The nanobody covers a stretch of β-sheet on its target, along with the neighbouring loops and the edge of a short helix. The target is a DUF2283 domain-containing protein from a Candidatus Bathyarchaeota archaeon.

Target sequence: MSNLLYIDLGDLLTRIEERYGLPLPRRIVTAKYDKYTGYLIIKFRRRKPMYEDTTWDGLVTIYYGEGGRVVALEVLDISML

Starting nanobody: EVQLVESGGGLVQTGDSLRLSCAASGSTFNIYAWAWFRQAPGKQRELVARVSDSGIIAYADFAKVRFTISRDTAKQTVYLQMSSLRPEDTAVYYCAVIREEKMYWGQGTQVTVSS

In silico complex, binder last:
Amino acid sequence: MSNLLYIDLGDLLTRIEERYGLPLPRRIVTAKYDKYTGYLIIKFRRRKPMYEDTTWDGLVTIYYGEGGRVVALEVLDISML
Amino acid sequence: EVQLVESGGGLVQTGDSLRLSCAASGSTFNIYAWAWFRQAPGKQRELVARVSDSGIIAYADFAKVRFTISRDTAKQTVYLQMSSLRPEDTAVYYCAVIREEKMYWGQGTQVTVSS
């Protein structure tokens, strides 16, 4: 079975902000999506993360760099959002 | 590539405890997180628990009180300790790891809780 899947990253970021109350950047450096697992990682900056925080349901992890700036976003399965 | 083997499932009675194990082999360098998911017949797969390499743990609401995720980093193994099991916990339990921006899944282990 062919699986035609697209991701509107802007819409996804908005839904995550609303669900978890977290402001997210919109300028994306890279994004990698695995359509078979629903796994998505988005990098907003090329800086190394200094710490991370995971949402209350465990589905989303936010990576922070210097000054508390968001550097990456990790979603275990976007279909669960 | 990472291979995951779950074990510890089986048939138990309501109120019993059970510990699931998941051993990772192959290219286990740079595993960033471990997770347990479950899927009951006719239901969507759902997250049970997650633990990151830095030690951050998150649980689904149904698991917060009765289930504990833990790791043995020397063995590259993650555990799910389940206590006070109920029939609604009946499901196939899947281990997953996140390594180098990719998610890997085990084949699952059946847990059946009888009344």

Every structure here is computed, and every verdict on binding comes from a prediction of the interface, not a measurement. Numbering runs straight along each chain, with no antibody scheme, and swaps are always in the nanobody. Each mutant is built on the current lead, initially the starting design, and compared with it.

Once R to L at position 50 is made, the nanobody is predicted to bind far more loosely. In CDR2, R50 hydrogen bonds to target T54 and T61, forms a salt bridge with target E74 and rests against target L76. Leucine can offer only the nonpolar part of that, which probably explains why the mutant finds no convincing placement.

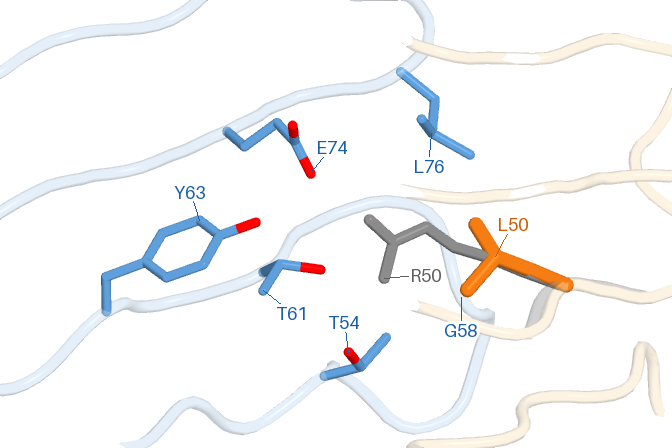
R to L at position 50, overlaid on the earlier pose near target T54, T61, E74 and L76, with the old side chain gray, the new one orange and target residues blue. Throughout, dashed lines are the polar contacts of just the one model drawn; a bond that most other predictions lack is treated as absent in the text.

A to G at position 58, also in CDR2, improves predicted affinity. The alanine only grazes target T54, T55 and G58, and the glycine lies lightly along the target loop from T55 to G58. Elsewhere, nanobody Q44 gains a hydrogen bond to target S79, nanobody L47 meets target M80, and nanobody R50 meets target G58. Losing the methyl group may let the surfaces settle together. This becomes the current lead.

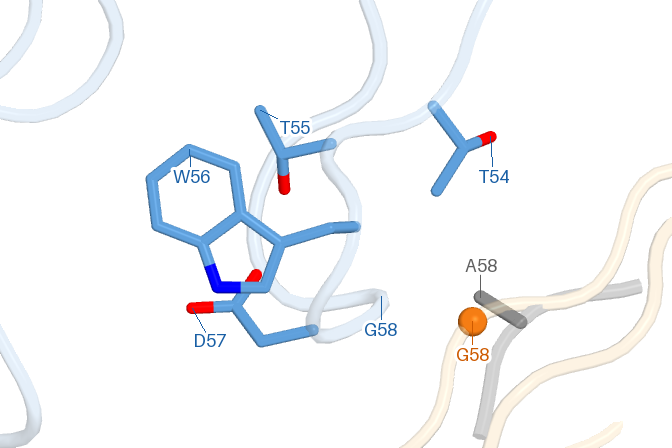
A to G at position 58, beside target T54 through G58.

With F to S at position 29 and K to R at position 102, predicted affinity drops sharply. F29 in CDR1 has no steady target contact, and K102 in CDR3 just brushes target Y39, so the contacts explain little. The phenylalanine may support its own loop, but neither swap is isolated.

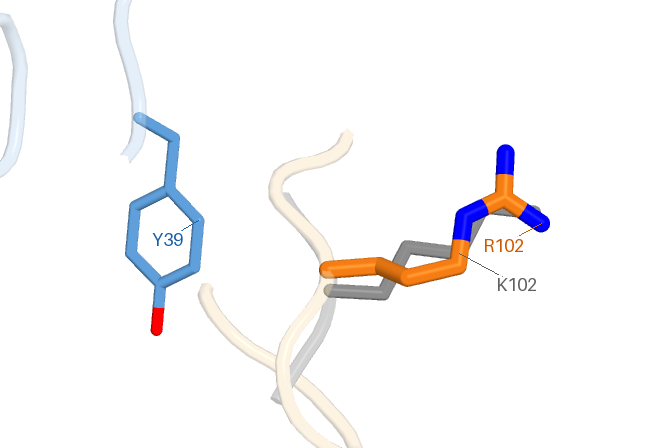
K to R at position 102, near target Y39.

Relative to the current lead, Y to A at position 32 plus E to M at position 101 seems to strongly disfavor complex formation. Y32 in CDR1 skims target Y39, I41, Y63 and E74. E101 in CDR3 lies against target I41 and pairs with target K43. Methionine cannot keep that salt bridge and alanine may leave a gap, so either could contribute.

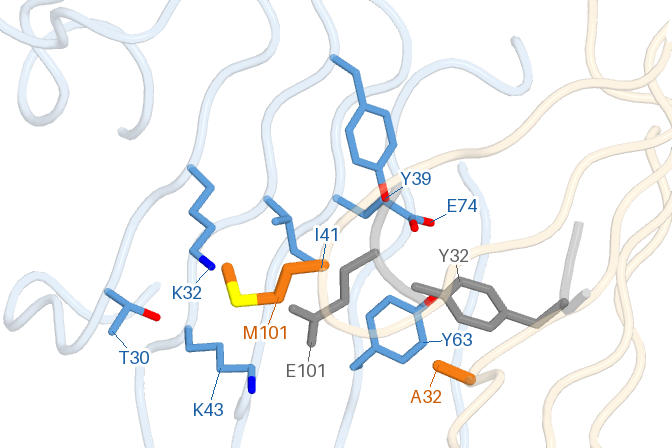
Y to A at position 32 and E to M at position 101, with target Y39, I41, K43, Y63 and E74.

Put in M to L at position 103, and modelled binding is much looser. This CDR3 methionine sits against target Y39 and L76, while the leucine mutant has no reliable pose. Both side chains are hydrophobic, so I suspect shape: a slim, flexible chain may fit where a branched one cannot.

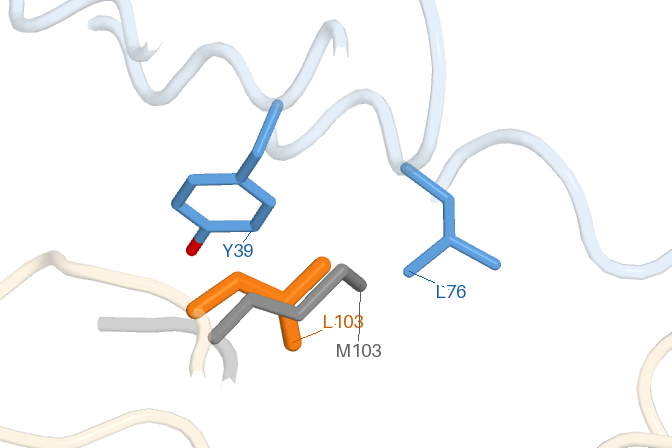
M to L at position 103, beside target Y39 and L76.

S to N at position 54 together with Y to W at position 59 greatly weakens predicted affinity. Both are in CDR2, where S54 hydrogen bonds to target E52 and Y59 makes a backbone-to-backbone hydrogen bond with target W56. Larger side chains could disturb either arrangement, and the pair does not tell us which matters.

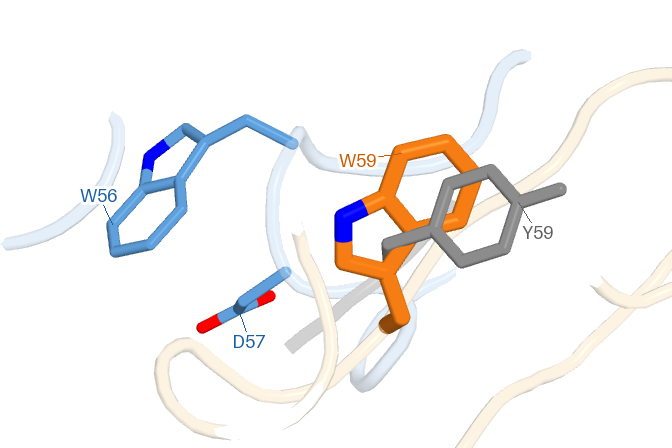
Y to W at position 59, near target W56 and D57.

For G to V at position 58, expected affinity falls steeply, and the complex can no longer be placed with confidence. The glycine runs alongside the target's T55 to G58 loop, which probably leaves too little room for a branched side chain.

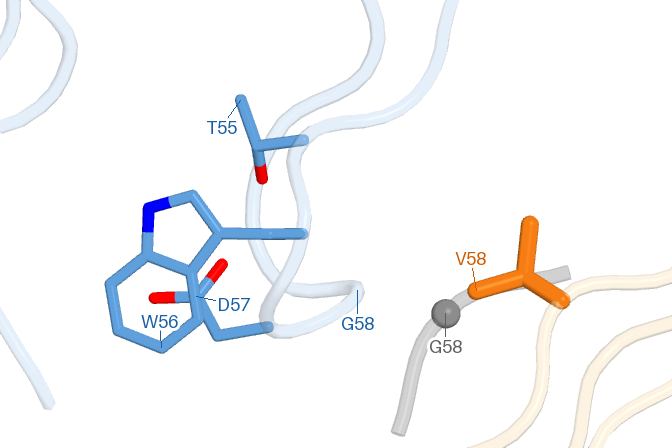
G to V at position 58, next to target T55, W56, D57 and G58.

Against the current lead, I to H at position 98 appears to make complex formation far less favorable. I98 in CDR3 nestles against target Y39 and L76. A flat, polar ring is plausibly a poor substitute for an aliphatic group on this hydrophobic patch.

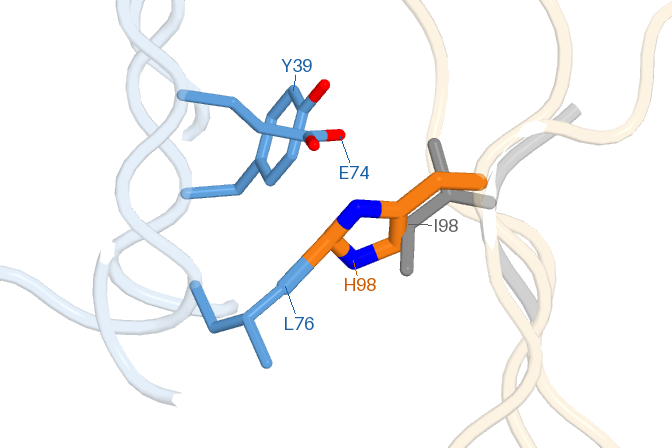
I to H at position 98, with target Y39, E74 and L76.

With G to M at position 58 in place, the nanobody is predicted to hold the target much more loosely. Methionine is more flexible than valine, yet it too yields no dependable pose. That points to bulk itself as the trouble beside the target loop.

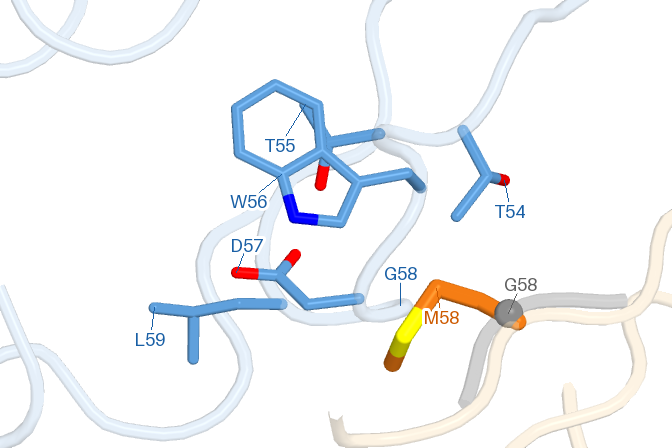
G to M at position 58, overlaid on the earlier pose beside target T54 through L59.

I to A at position 57 combined with Y to V at position 59 improves computed affinity. Position 57 has no steady target contact before or after. V59 keeps the bond to target W56, which uses backbone atoms and so needs no aromatic ring. Nanobody Q44 loses its bond to target S79, and nanobody I56 leaves target T54, so the contacts do not account for the gain. Both swaps carry forward.

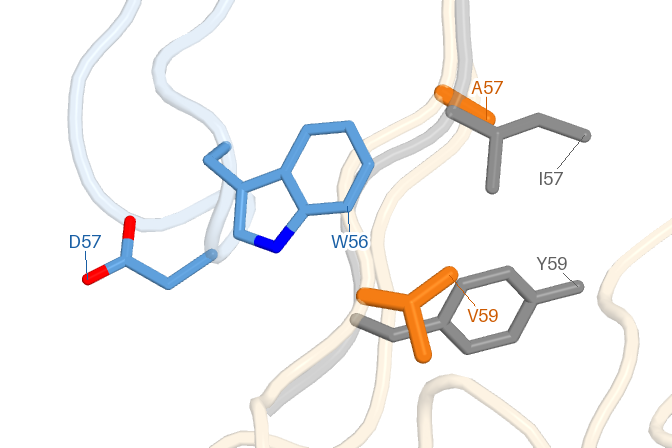
I to A at position 57 and Y to V at position 59, near target W56 and D57.

For the mutant with Y to R at position 32, S to M at position 52 and E to R at position 101, predicted affinity decreases severely. Y32 has no steady contact in the current lead, but S52 in CDR2 hydrogen bonds to target E52, and E101 pairs with target K43. Methionine removes the serine hydroxyl, and R101 would bring a positive charge toward a lysine. Both are plausible causes, though the three swaps cannot be separated.

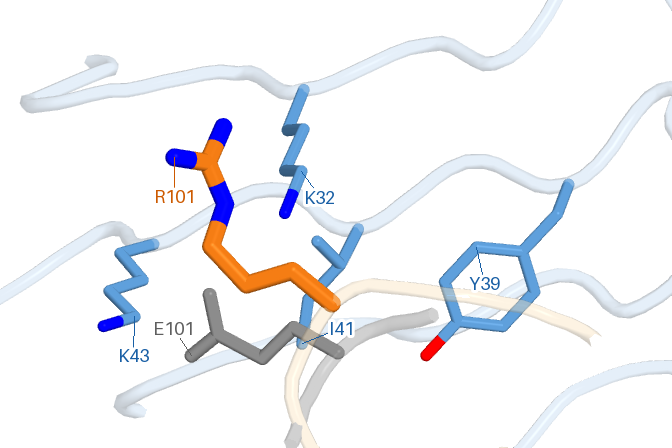
E to R at position 101, overlaid on the earlier pose near target K32, Y39, I41 and K43.

Compared with the current lead, R to K at position 50 seems to disfavor the complex heavily. The charge is unchanged, but arginine's broad guanidinium group can engage target T54, T61 and E74 together. The shorter lysine, with its single amino group, may be unable to span them in this setting.

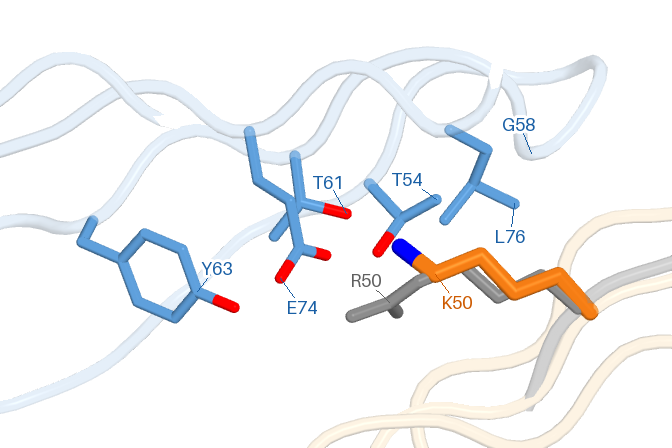
R to K at position 50, overlaid on the earlier pose with target T54, T61, E74 and L76.

Once E to Q at position 101 goes in, predicted binding is far looser. Glutamine still lies against target I41, but the salt bridge to target K43 is gone. The two side chains are nearly the same size, so this is good evidence that the negative charge matters.

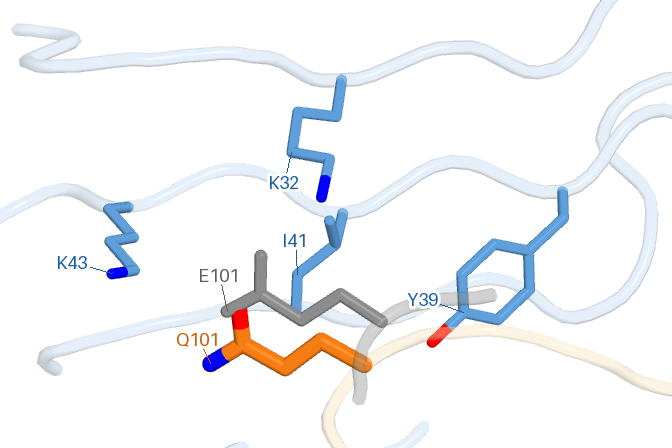
E to Q at position 101, beside target K32, Y39, I41 and K43.

R to I at position 50 greatly weakens modelled affinity and leaves no trustworthy pose. Like leucine, isoleucine has nothing to offer target T54, T61 and E74 in place of arginine's polar bonds. Nonpolar contact alone appears insufficient here.

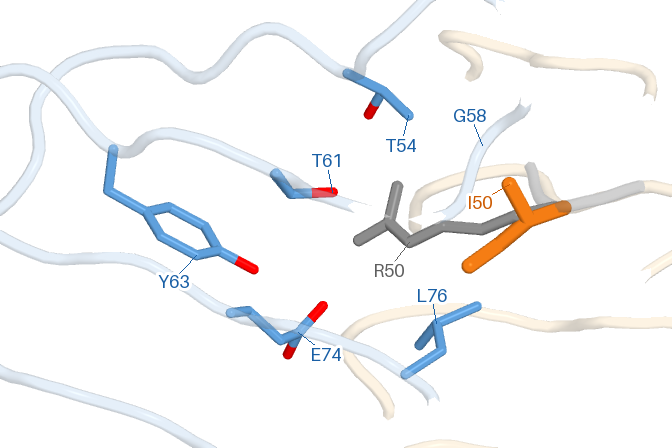
R to I at position 50, overlaid on the earlier pose with target T54, T61, E74 and L76.

With G to S at position 58 and I to R at position 98, expected affinity goes down a long way. Serine adds a side chain beside the target loop, and arginine brings a long, charged group to target Y39 and L76. Each echoes an earlier setback at its position, so I cannot divide the blame.

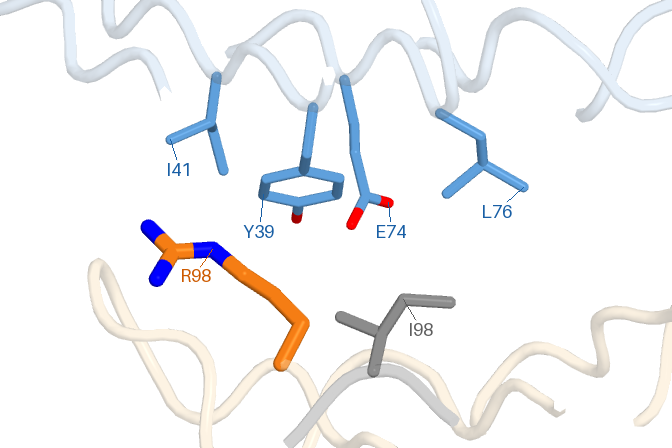
I to R at position 98, with target Y39, I41, E74 and L76.

Relative to the current lead, Y to H at position 32 is predicted to favor complex formation. The tyrosine has no steady contact, whereas histidine hydrogen bonds to target E74. Its smaller ring probably places a donor where the carboxylate can use it. This mutant takes over as the current lead.

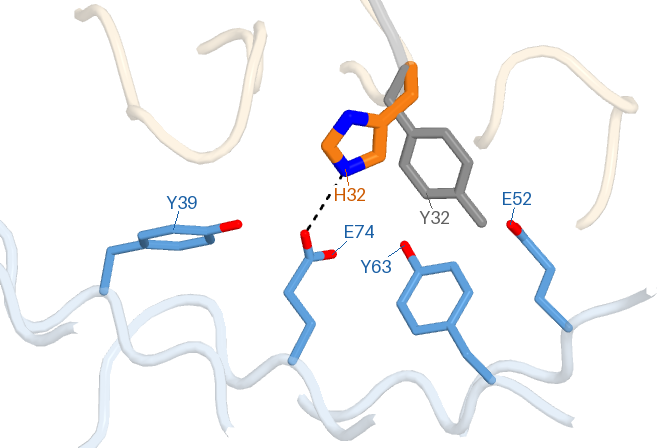
Y to H at position 32, near target Y39, E52, Y63 and E74.

Once N to G at position 30, R to K at position 50 and I to V at position 98 are adopted, the nanobody is predicted to bind more tightly. Position 30 in CDR1 makes no steady contact either way. K50 keeps the hydrogen bonds to target T54 and T61 but gives up arginine's salt bridges with target E52 and E74. V98 keeps target Y39 and lets go of target L76. Meanwhile, nanobody H32 settles against target E74, nanobody S54 bonds to target E52, and nanobody I56 returns to target T54.

Lysine alone fared badly at position 50, so context evidently matters. Perhaps H32 now satisfies target E74, or perhaps the companion swaps compensate. All three are kept, with no individual credit.

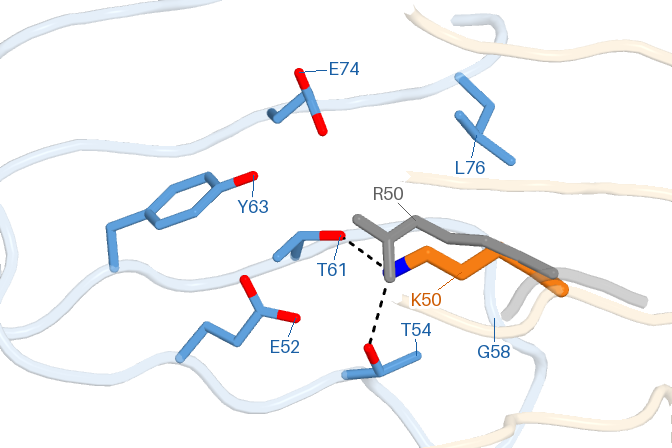
R to K at position 50, with target E52, T54, T61, E74 and L76.

G to S at position 58 along with V to W at position 98 sharply weakens predicted affinity. Serine again replaces the glycine beside the target loop, and tryptophan is far larger than the valine resting on target Y39. Crowding at either site could explain the loss.

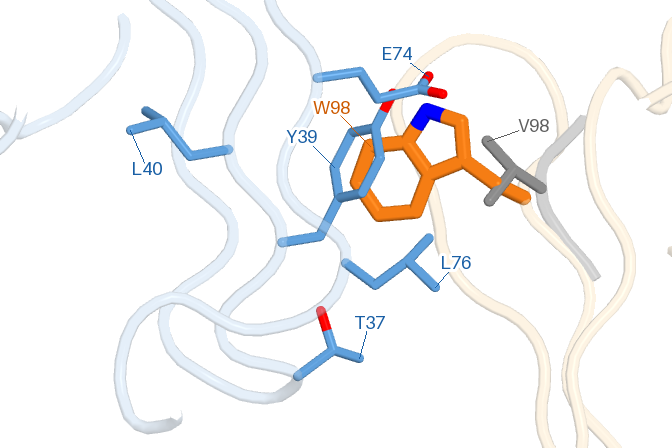
V to W at position 98, overlaid on the earlier pose near target T37, Y39, E74 and L76.

With I to N at position 56 and A to Q at position 57, predicted affinity increases. In CDR2, I56 leans on target T54, whereas N56 lies against target E52 and hydrogen bonds to both its side chain and its backbone. Position 57 goes from grazing target T54 to grazing T54 and T55. The asparagine's bonds are the likelier explanation, although it is never tried alone. Both swaps stay.

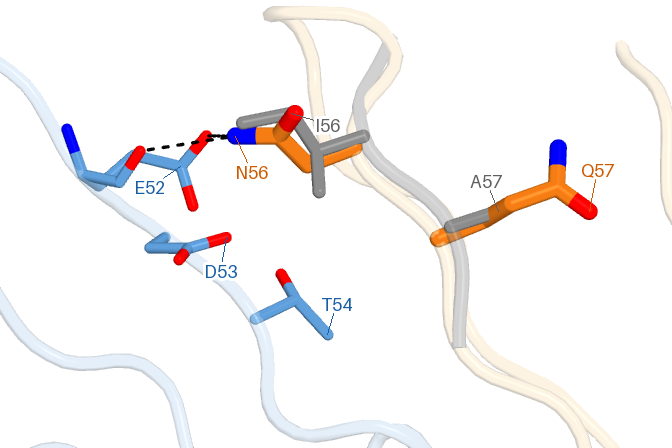
I to N at position 56 and A to Q at position 57, beside target E52, D53 and T54.

That mutant is the best design overall, with a confidently modelled interface and far better predicted binding than the start. Its changed residues are G30, H32, K50, N56, Q57, G58, V59 and V98.

Final nanobody: EVQLVESGGGLVQTGDSLRLSCAASGSTFGIHAWAWFRQAPGKQRELVAKVSDSGNQGVADFAKVRFTISRDTAKQTVYLQMSSLRPEDTAVYYCAVVREEKMYWGQGTQVTVSS

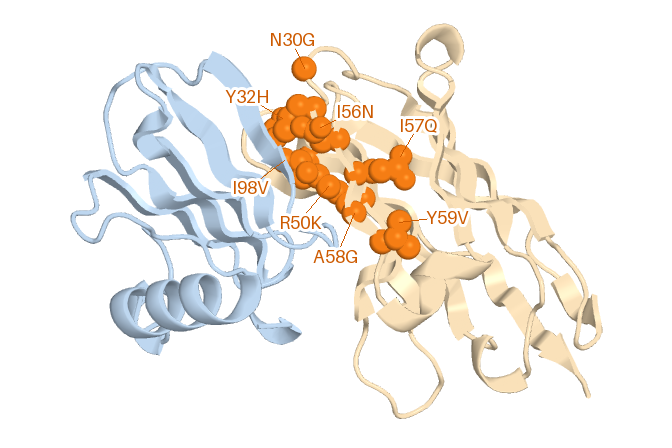
The whole final complex, with the target pale blue, the nanobody pale orange and side chains that differ from the start as orange spheres.

For this target, the predictions favor hydrogen-bonding partners across the polar part of the sheet. Nanobody H32 serves target Y63 and E74, while nanobody S52, S54 and N56 gather around target E52. Position 50 needs a long, basic side chain reaching target T54 and T61: arginine, or lysine in the company of G30, H32 and V98. Position 101 needs its negative charge opposite target K43.

The hydrophobic part appears to want a close fit, with isoleucine or valine at position 98 and methionine at position 103 over the target's Y39 and L76 patch. Framework F37 and L47 extend that cover to target M80 and L59, and framework R45 pairs with target D77, though none of these is swapped. Along the target's W56 loop, the models favor glycine at position 58 and an intact backbone hydrogen bond from position 59. They argue against bulk at 58, a nonpolar residue at 50, a large or polar one at 98, leucine at 103 and loss of the charge at 101.